# Nanobody variants against a lactoylglutathione lyase family enzyme

The target is a catechol 2,3-dioxygenase-like lactoylglutathione lyase family enzyme from Actinomycetota.

Target sequence: MNVTHVGLPVRDAERSVAFYASHFGFDPATATTHDDGTVIVRNRDAFDLALHPDAGVAAPLHPFLHVGFRLTDADAVRAVLADLRAAGAEIVEEWDEPGYVALKCADPDGHRVEVYWEP

Starting nanobody, numbered sequentially along the chain: EVQLVESGGGLVQAGGSLRLSCAASGFTFSRSAMYWYRQAPGKQRVVVASIIASGTTTYSNSVKGRFTISRDNAKNTVYLQMNSLKPEDTAVYYCARIKRQGRLASLHWGQGTQVTVSS

Co-folded model of the target and the binder:
């Protein structure tokens, strides 16, 4: 069985869709809004984000909690890092080692997101 | 080899202040998130403060407003300024970072420094 989605509480679902579309390959044309205001958006691998509006969101719940996305190319990870920096995203930490390249950033609500490469 | 060496602990009266230091080596300090954990007698080790590579700080509710985490990237050192100390702050304090082996992550911390707050 595969993990196919994650739910995130967010202060502003439209803002979150823009962030994940700009930097993490989610397609805003797939976005659907549900009766409780939850927006579900999908990437090329059919992985869903369920973005639930909640003005009281406090993230991260724990500094270790994160969602990770794997890329097949170390330079692709470096390019995402450069794009996130140029966009003013908060960078939590980064690694650039032989056999491992990664970044971790905070999304607009403070949820931590990792992008990595390993052989 | 990664090393984290905590110092600055001691005995202090309630209402007093201490400043903890953590000297770091063996990794790219300026690109890493750094954490302070504490372990009170008979309790689990819990995070009390964090500072990410971009400089944003977080605090547990029990220390917010009294403790300040900071870093000096030129000295590879992270600090914890502890003000308005209470007997409940009595614990071993650990400096920590996340270490990686590919996608596998775990915490690395030093031997800790004892803080004892007398009433």

All structures are computer models, and the effects on binding are predicted from them, not measured.

## CDR1 and CDR2 along the target strand

R31->N, in the binder's CDR1, ranks lower than the start. R31 packs against target E94, with a salt bridge between their side chains and a hydrogen bond between their backbones. Asparagine is shorter and uncharged, but the variant has no reliable pose, so the cause of the loss is uncertain.

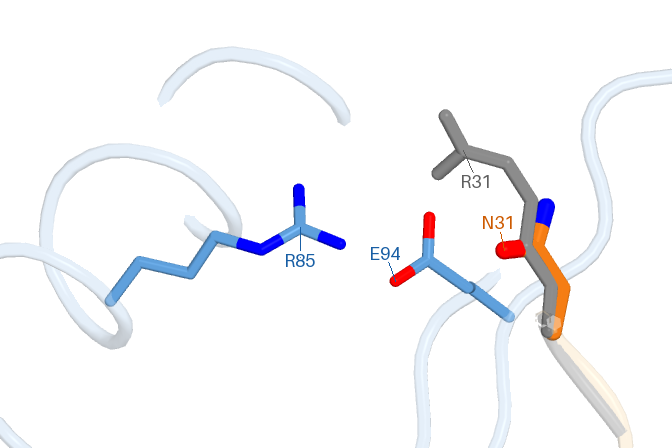
R31->N overlaid on the earlier pose, with the old side chain gray, the new one orange, and target R85 and E94 blue. Each close-up shows one of several predicted models, with close polar atoms joined by dashes; the text follows the consensus of the predictions, so the two can differ.

R31->N + A53->S + T56->S also underperforms the start in silico. In CDR2, A53 makes a backbone hydrogen bond with target V92, while T56 packs against and hydrogen-bonds to target E90. The variant cannot be placed confidently, and since R31->N already ranks lower alone, the serines cannot be judged.

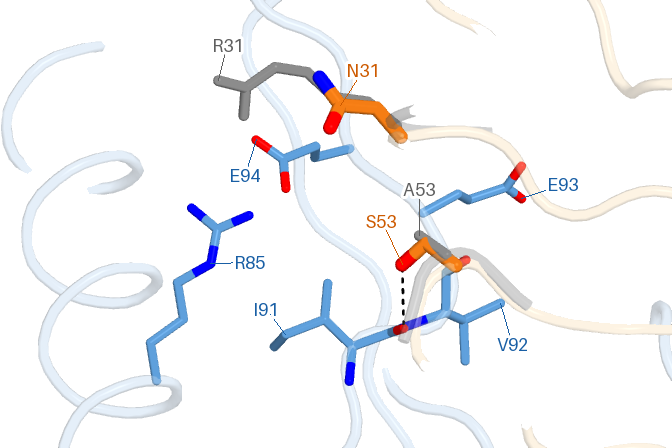
R31->N + A53->S near target R85 and I91 through E94.

## CDR3 and neighboring CDR2

With A105->V, computed binding drops sharply. Binder A105 only grazes target F64. A larger hydrophobic side chain might seem a good partner for that ring, yet no dependable pose emerges, suggesting that this part of CDR3 cannot accommodate a branched residue.

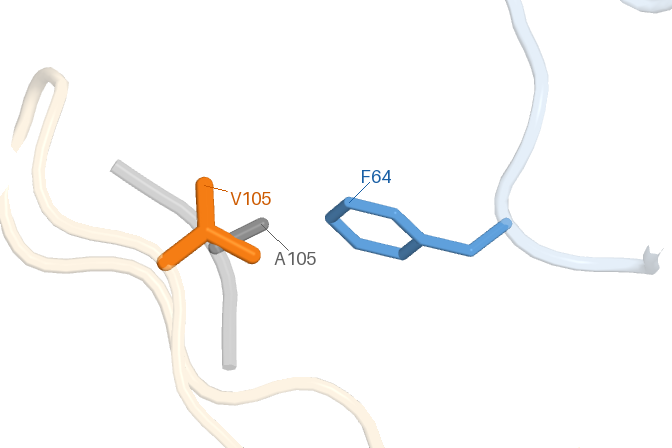
A105->V beside target F64.

G102->E is a predicted loss, so the start remains the working design. Binder G102 lies at the fringe of target Y100 and E118. The new contacts are unresolved, but glutamate could repel E118 or restrict a loop shape that glycine allows.

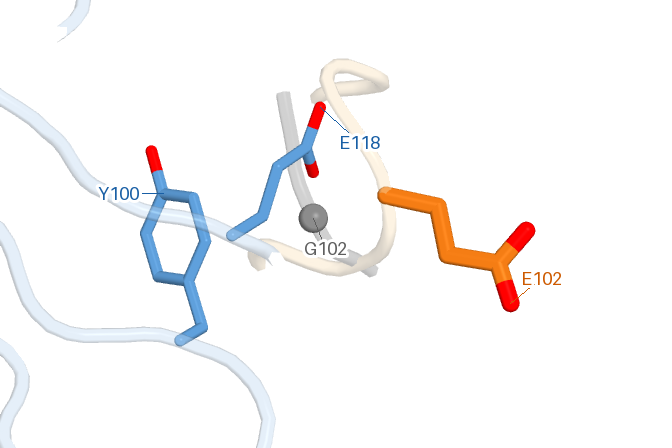
G102->E near target Y100 and E118.

I52->T + R100->K + A105->G ranks higher and becomes the working design. In CDR2, T52 keeps isoleucine's packing against target V92 and adds packing and a hydrogen bond with target E90, which now also bonds to binder S54.

In CDR3, K100 preserves the packing against target W95 and Y100 and the salt bridge to target E114. It loses arginine's hydrogen bond to Y100 and, in this model, the close approach to the like charge of target K104. Binder G105, like alanine, just brushes target F64. A better polar match around E90 may help, but no single change can be credited.

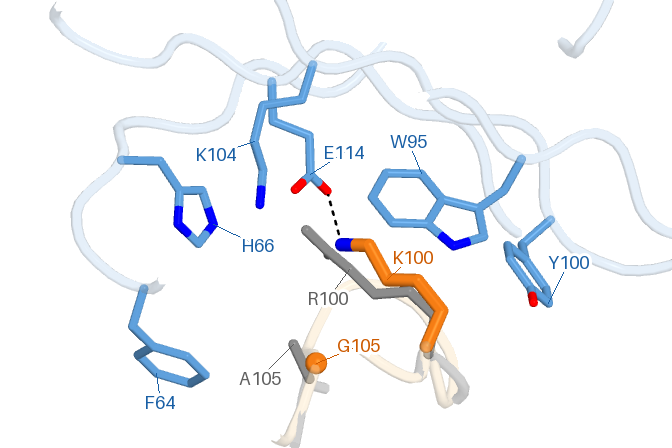
R100->K + A105->G among target F64, W95, Y100, K104 and E114.

## CDR1 facing target P63 and V92

A33->Y is predicted to destabilize the complex severely. Binder A33 nestles against target V92 and E93, and its backbone hydrogen-bonds to E93. The tyrosine variant yields no trustworthy pose, plausibly because its ring cannot fit where the chains approach so closely.

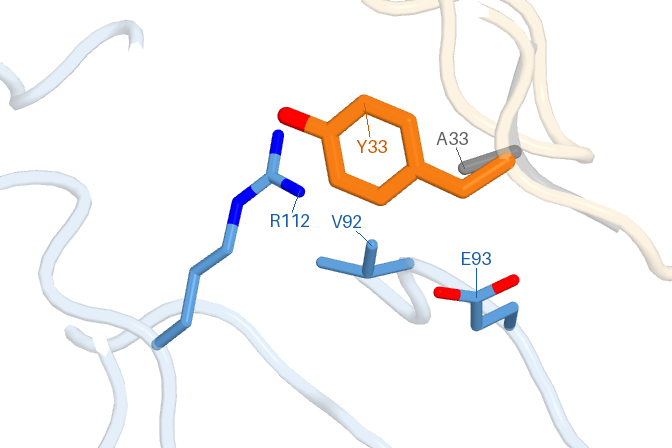
A33->Y overlaid on the earlier pose, with target V92, E93 and R112.

A33->M + G102->Q + S106->R ranks lower than the working design. Binder M33 retains alanine's contacts and also reaches target P63 and R112. In CDR3, Q102 only skims target E118, and position 106 still has no steady partner. Binder R103 now lies near target R70, a possible source of repulsion. The individual effects cannot be separated, but extra packing does not guarantee a predicted gain.

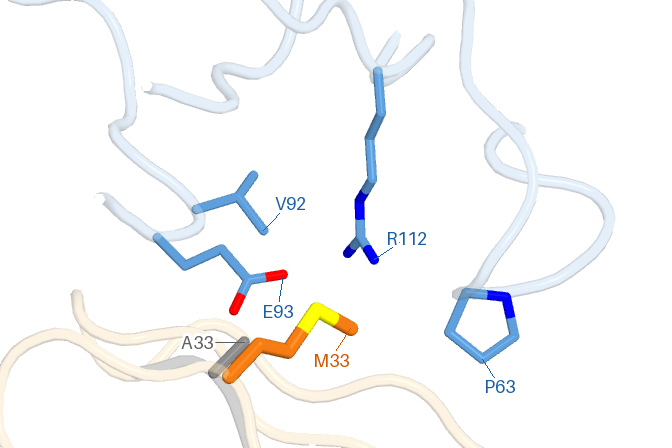
A33->M with target P63, V92, E93 and R112.

Y35->M raises computed binding and is carried forward. Binder Y35 rests on target P63 and hydrogen-bonds to target R112, whereas methionine keeps only the packing. A flexible, nonpolar chain may fit the proline more comfortably, although the contacts alone do not explain the improvement.

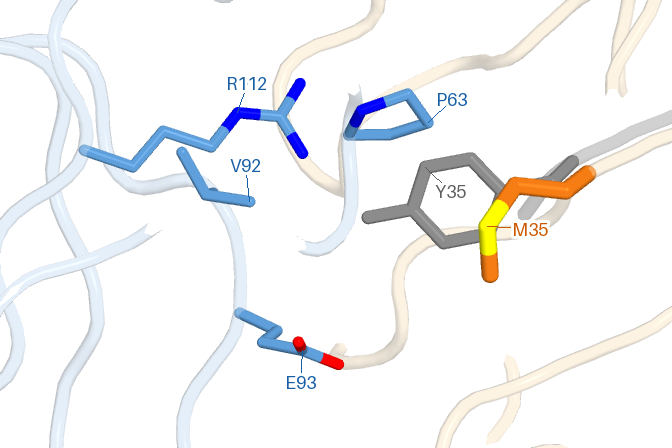
Y35->M near target P63, V92, E93 and R112.

## Around target E90, E114 and E118

T52->Q + T58->D + R103->N brings a large predicted loss. The changes affect binder T52 at target E90 and V92, binder T58 at target P60, and binder R103, which packs against target Y116 and forms a salt bridge with target E118. Removing a positive charge and adding a negative one probably suits this acidic surface poorly, but the pose is uncertain and no change is isolated.

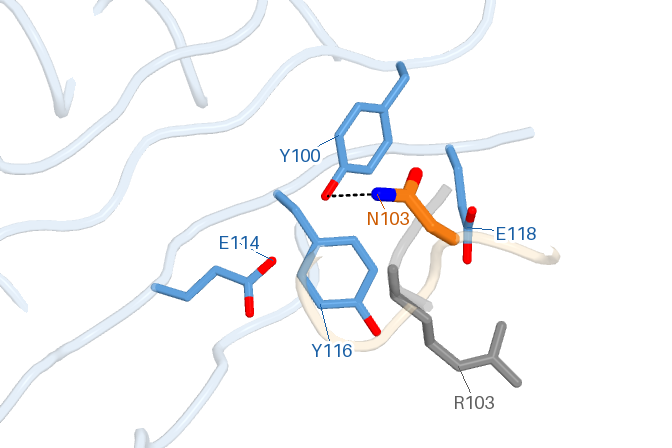
R103->N with target Y100, E114, Y116 and E118.

K100->D ranks far lower. The binder's lysine lies against target W95 and Y100 and pairs its charge with target E114. No convincing pose is found for aspartate, which has less chain to pack and would be expected to repel that glutamate.

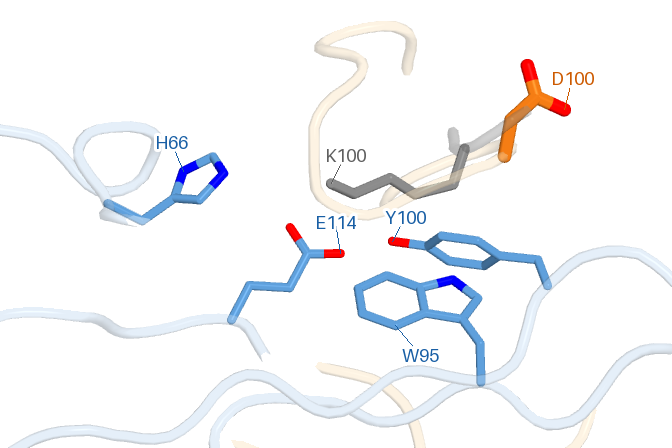
K100->D among target H66, W95, Y100 and E114.

Computed binding falls steeply with T52->E. Binder T52 suits its mixed surroundings, hydrogen-bonding to target E90 while packing against target V92. The variant's placement is unclear, but a longer, negative side chain beside E90 could cause both crowding and repulsion.

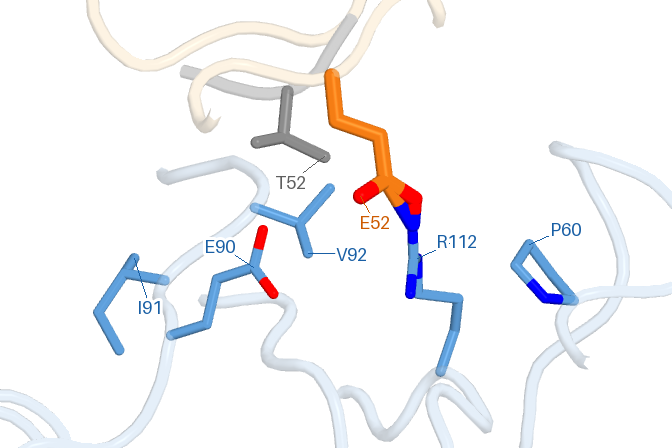
T52->E near target P60, E90, V92 and R112.

R103->Y underperforms in silico. The binder's tyrosine still packs against target Y116 and E118 and makes a hydrogen bond to E118, but arginine's salt bridge and backbone hydrogen bond to that residue are gone. Aromatic packing and a neutral hydrogen bond apparently do not make up for them.

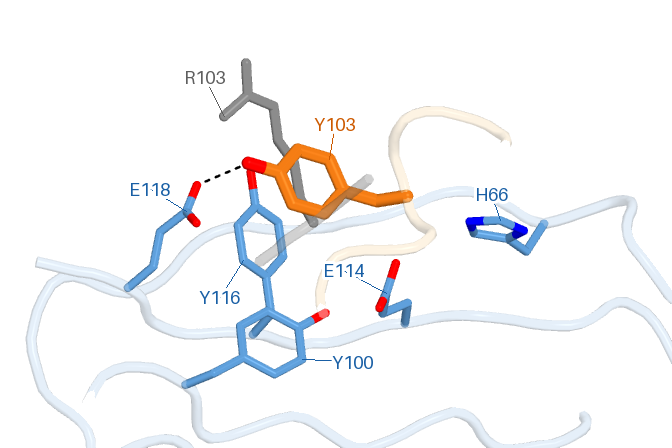
R103->Y beside target Y100, E114, Y116 and E118.

K100->N is predicted to destabilize the complex greatly. Asparagine cannot reproduce the binder's salt bridge to target E114 and has little reach toward target W95 and Y100. The pose is unreliable, but the result for this neutral residue suggests that repulsion is not aspartate's only problem.

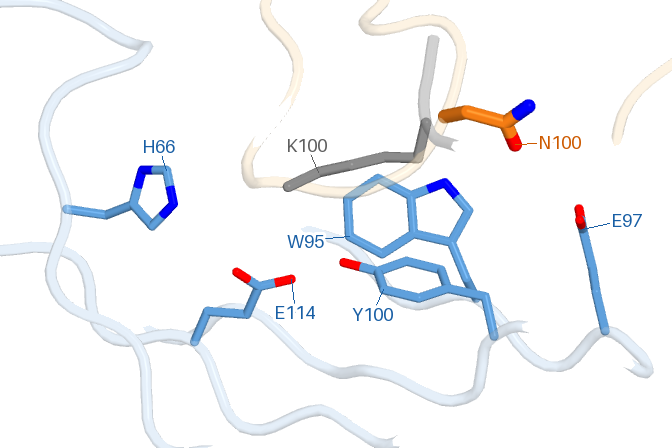
K100->N near target W95, E97, Y100 and E114.

## The target stretch from E90 to W95

R31->S leaves computed binding about the same, and the working design keeps arginine. Binder S31 loses the salt bridge to target E94 but preserves the packing and backbone hydrogen bond. The charge therefore seems dispensable, at least in this design, and its removal is a doubtful explanation for the earlier asparagine result.

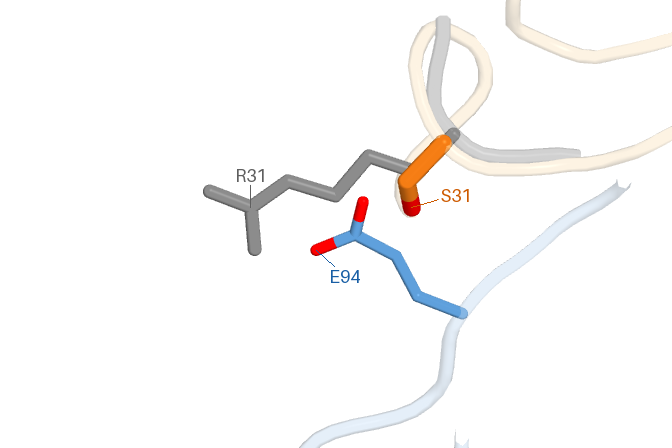
R31->S beside target E94.

K100->I falls far below the working design in rank. Isoleucine is hydrophobic, as packing against target W95 and Y100 might invite, but it is branched and offers target E114 no charge. With no settled pose, either shape or charge could be responsible.

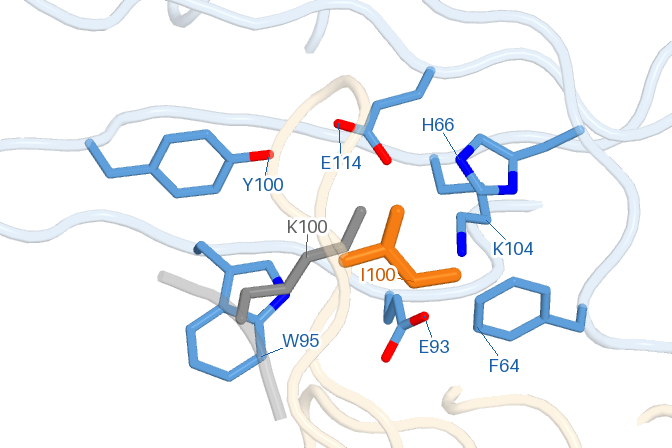
K100->I overlaid on the earlier pose, with target W95, Y100, K104 and E114.

A53->F produces a large predicted loss. Binder A53 meets target V92 through a hydrogen bond between backbones. Phenylalanine has the same backbone atoms, but its ring may keep them from approaching the target, though the model is too uncertain to confirm this.

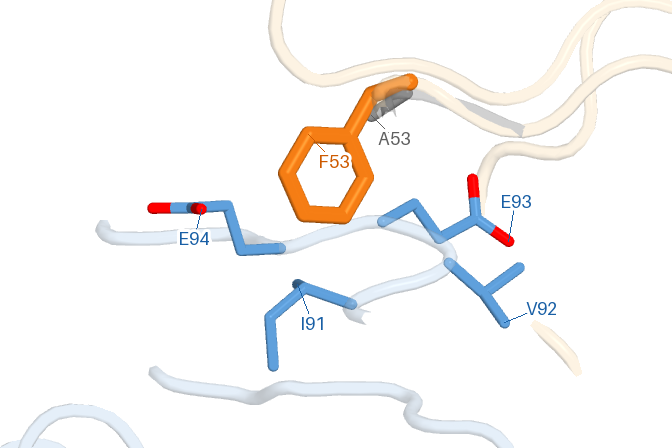
A53->F overlaid on the earlier pose, along target I91 through E94.

S32->V ranks level with the working design and is not kept. Binder S32 makes only glancing contact with target V92 and E93, and valine merely grazes E93. Binder S54 gains a hydrogen bond to the backbone of target I91, without evident benefit. Position 32 appears peripheral.

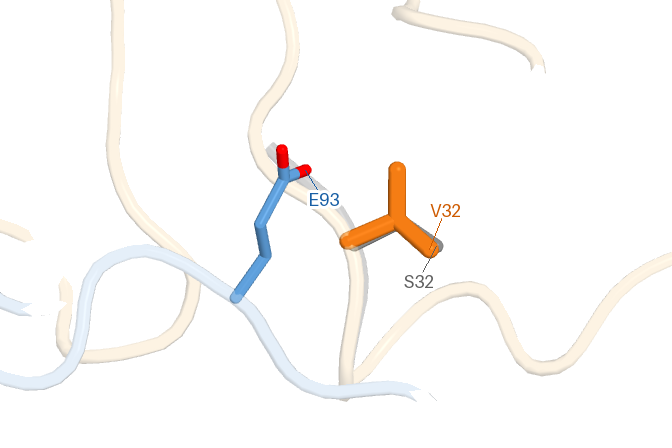
S32->V beside target E93.

K100->M underperforms by a wide margin in silico. Methionine resembles lysine in length and flexibility and could in principle lie against target W95 and Y100, yet it gives no credible pose. Together with the other changes at binder position 100, this points to a need for positive charge facing target E114.

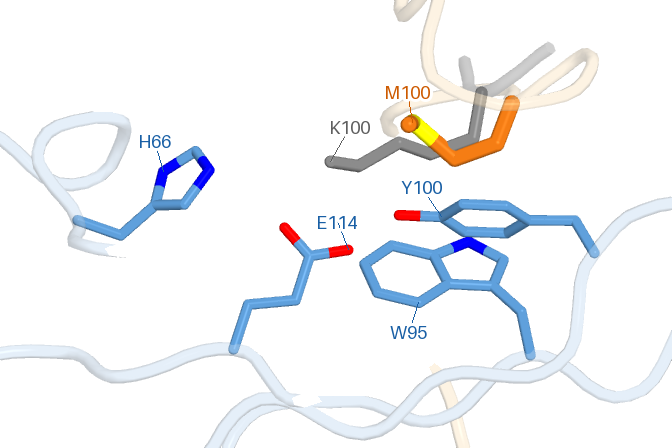
K100->M among target H66, W95, Y100 and E114.

T56->G is a predicted gain and joins the working design. Binder T56 packs against and hydrogen-bonds to target E90, while glycine bonds to it through the backbone. Binder A33 also regains packing against target V92, and binder S54 regains hydrogen bonding to the backbone of target I91. Removing the side chain may let CDR2 settle more closely along the target.

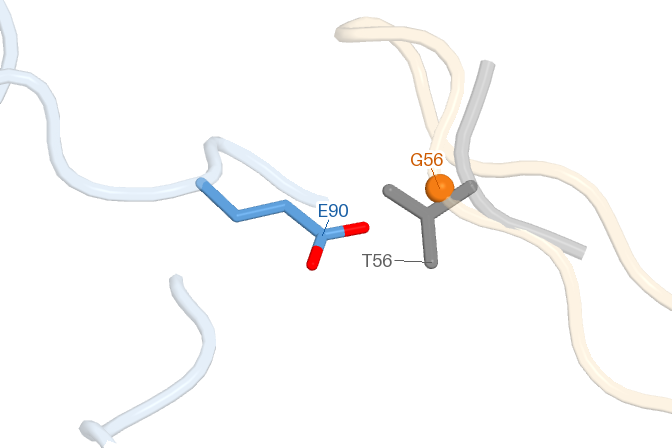
T56->G beside target E90.

## The whole interface

The best design carries Y35->M + I52->T + T56->G + R100->K + A105->G. It ranks far higher than the start, and its interface is predicted with moderate confidence.

Final sequence: EVQLVESGGGLVQAGGSLRLSCAASGFTFSRSAMMWYRQAPGKQRVVVASITASGGTTYSNSVKGRFTISRDNAKNTVYLQMNSLKPEDTAVYYCARIKKQGRLGSLHWGQGTQVTVSS

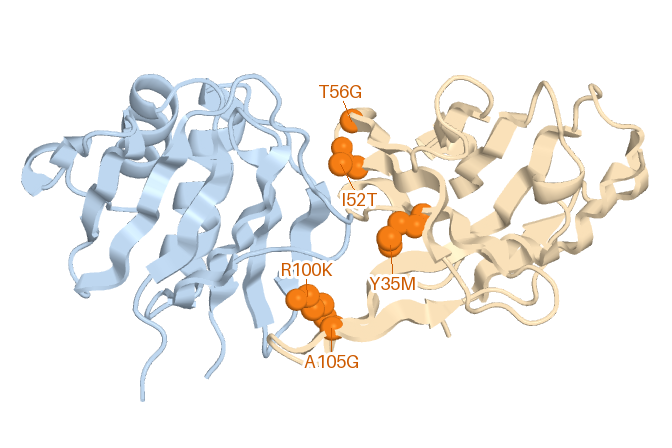
The final complex, with the target pale blue, the binder pale orange and side chains that differ from the start as orange spheres.

The predictions favor a binder whose backbone lies close along target E90 to E94, hydrogen-bonding through binder positions 31, 33, 53, 54 and 56. That means alanine over aromatic residues at 33 and 53, and glycine over threonine at 56. Position 31 accepts arginine or serine, though asparagine ranks lower. At 52, threonine suits target E90 and V92, while glutamate is strongly disfavored.

At the target loop from P60 to F64, the models favor packing, supplied by binder M35, V47, S50, T58 and I98. Methionine is preferred to tyrosine at 35, and nearby binder position 105 is best kept small.

In CDR3, the predictions favor long, positive side chains: lysine at 100, reaching past target W95 and Y100 to E114 despite the nearby target K104, and arginine at 103, against target Y116 and E118. They argue against removing either charge, especially at 100, and against placing an acidic residue at binder position 100 or 102.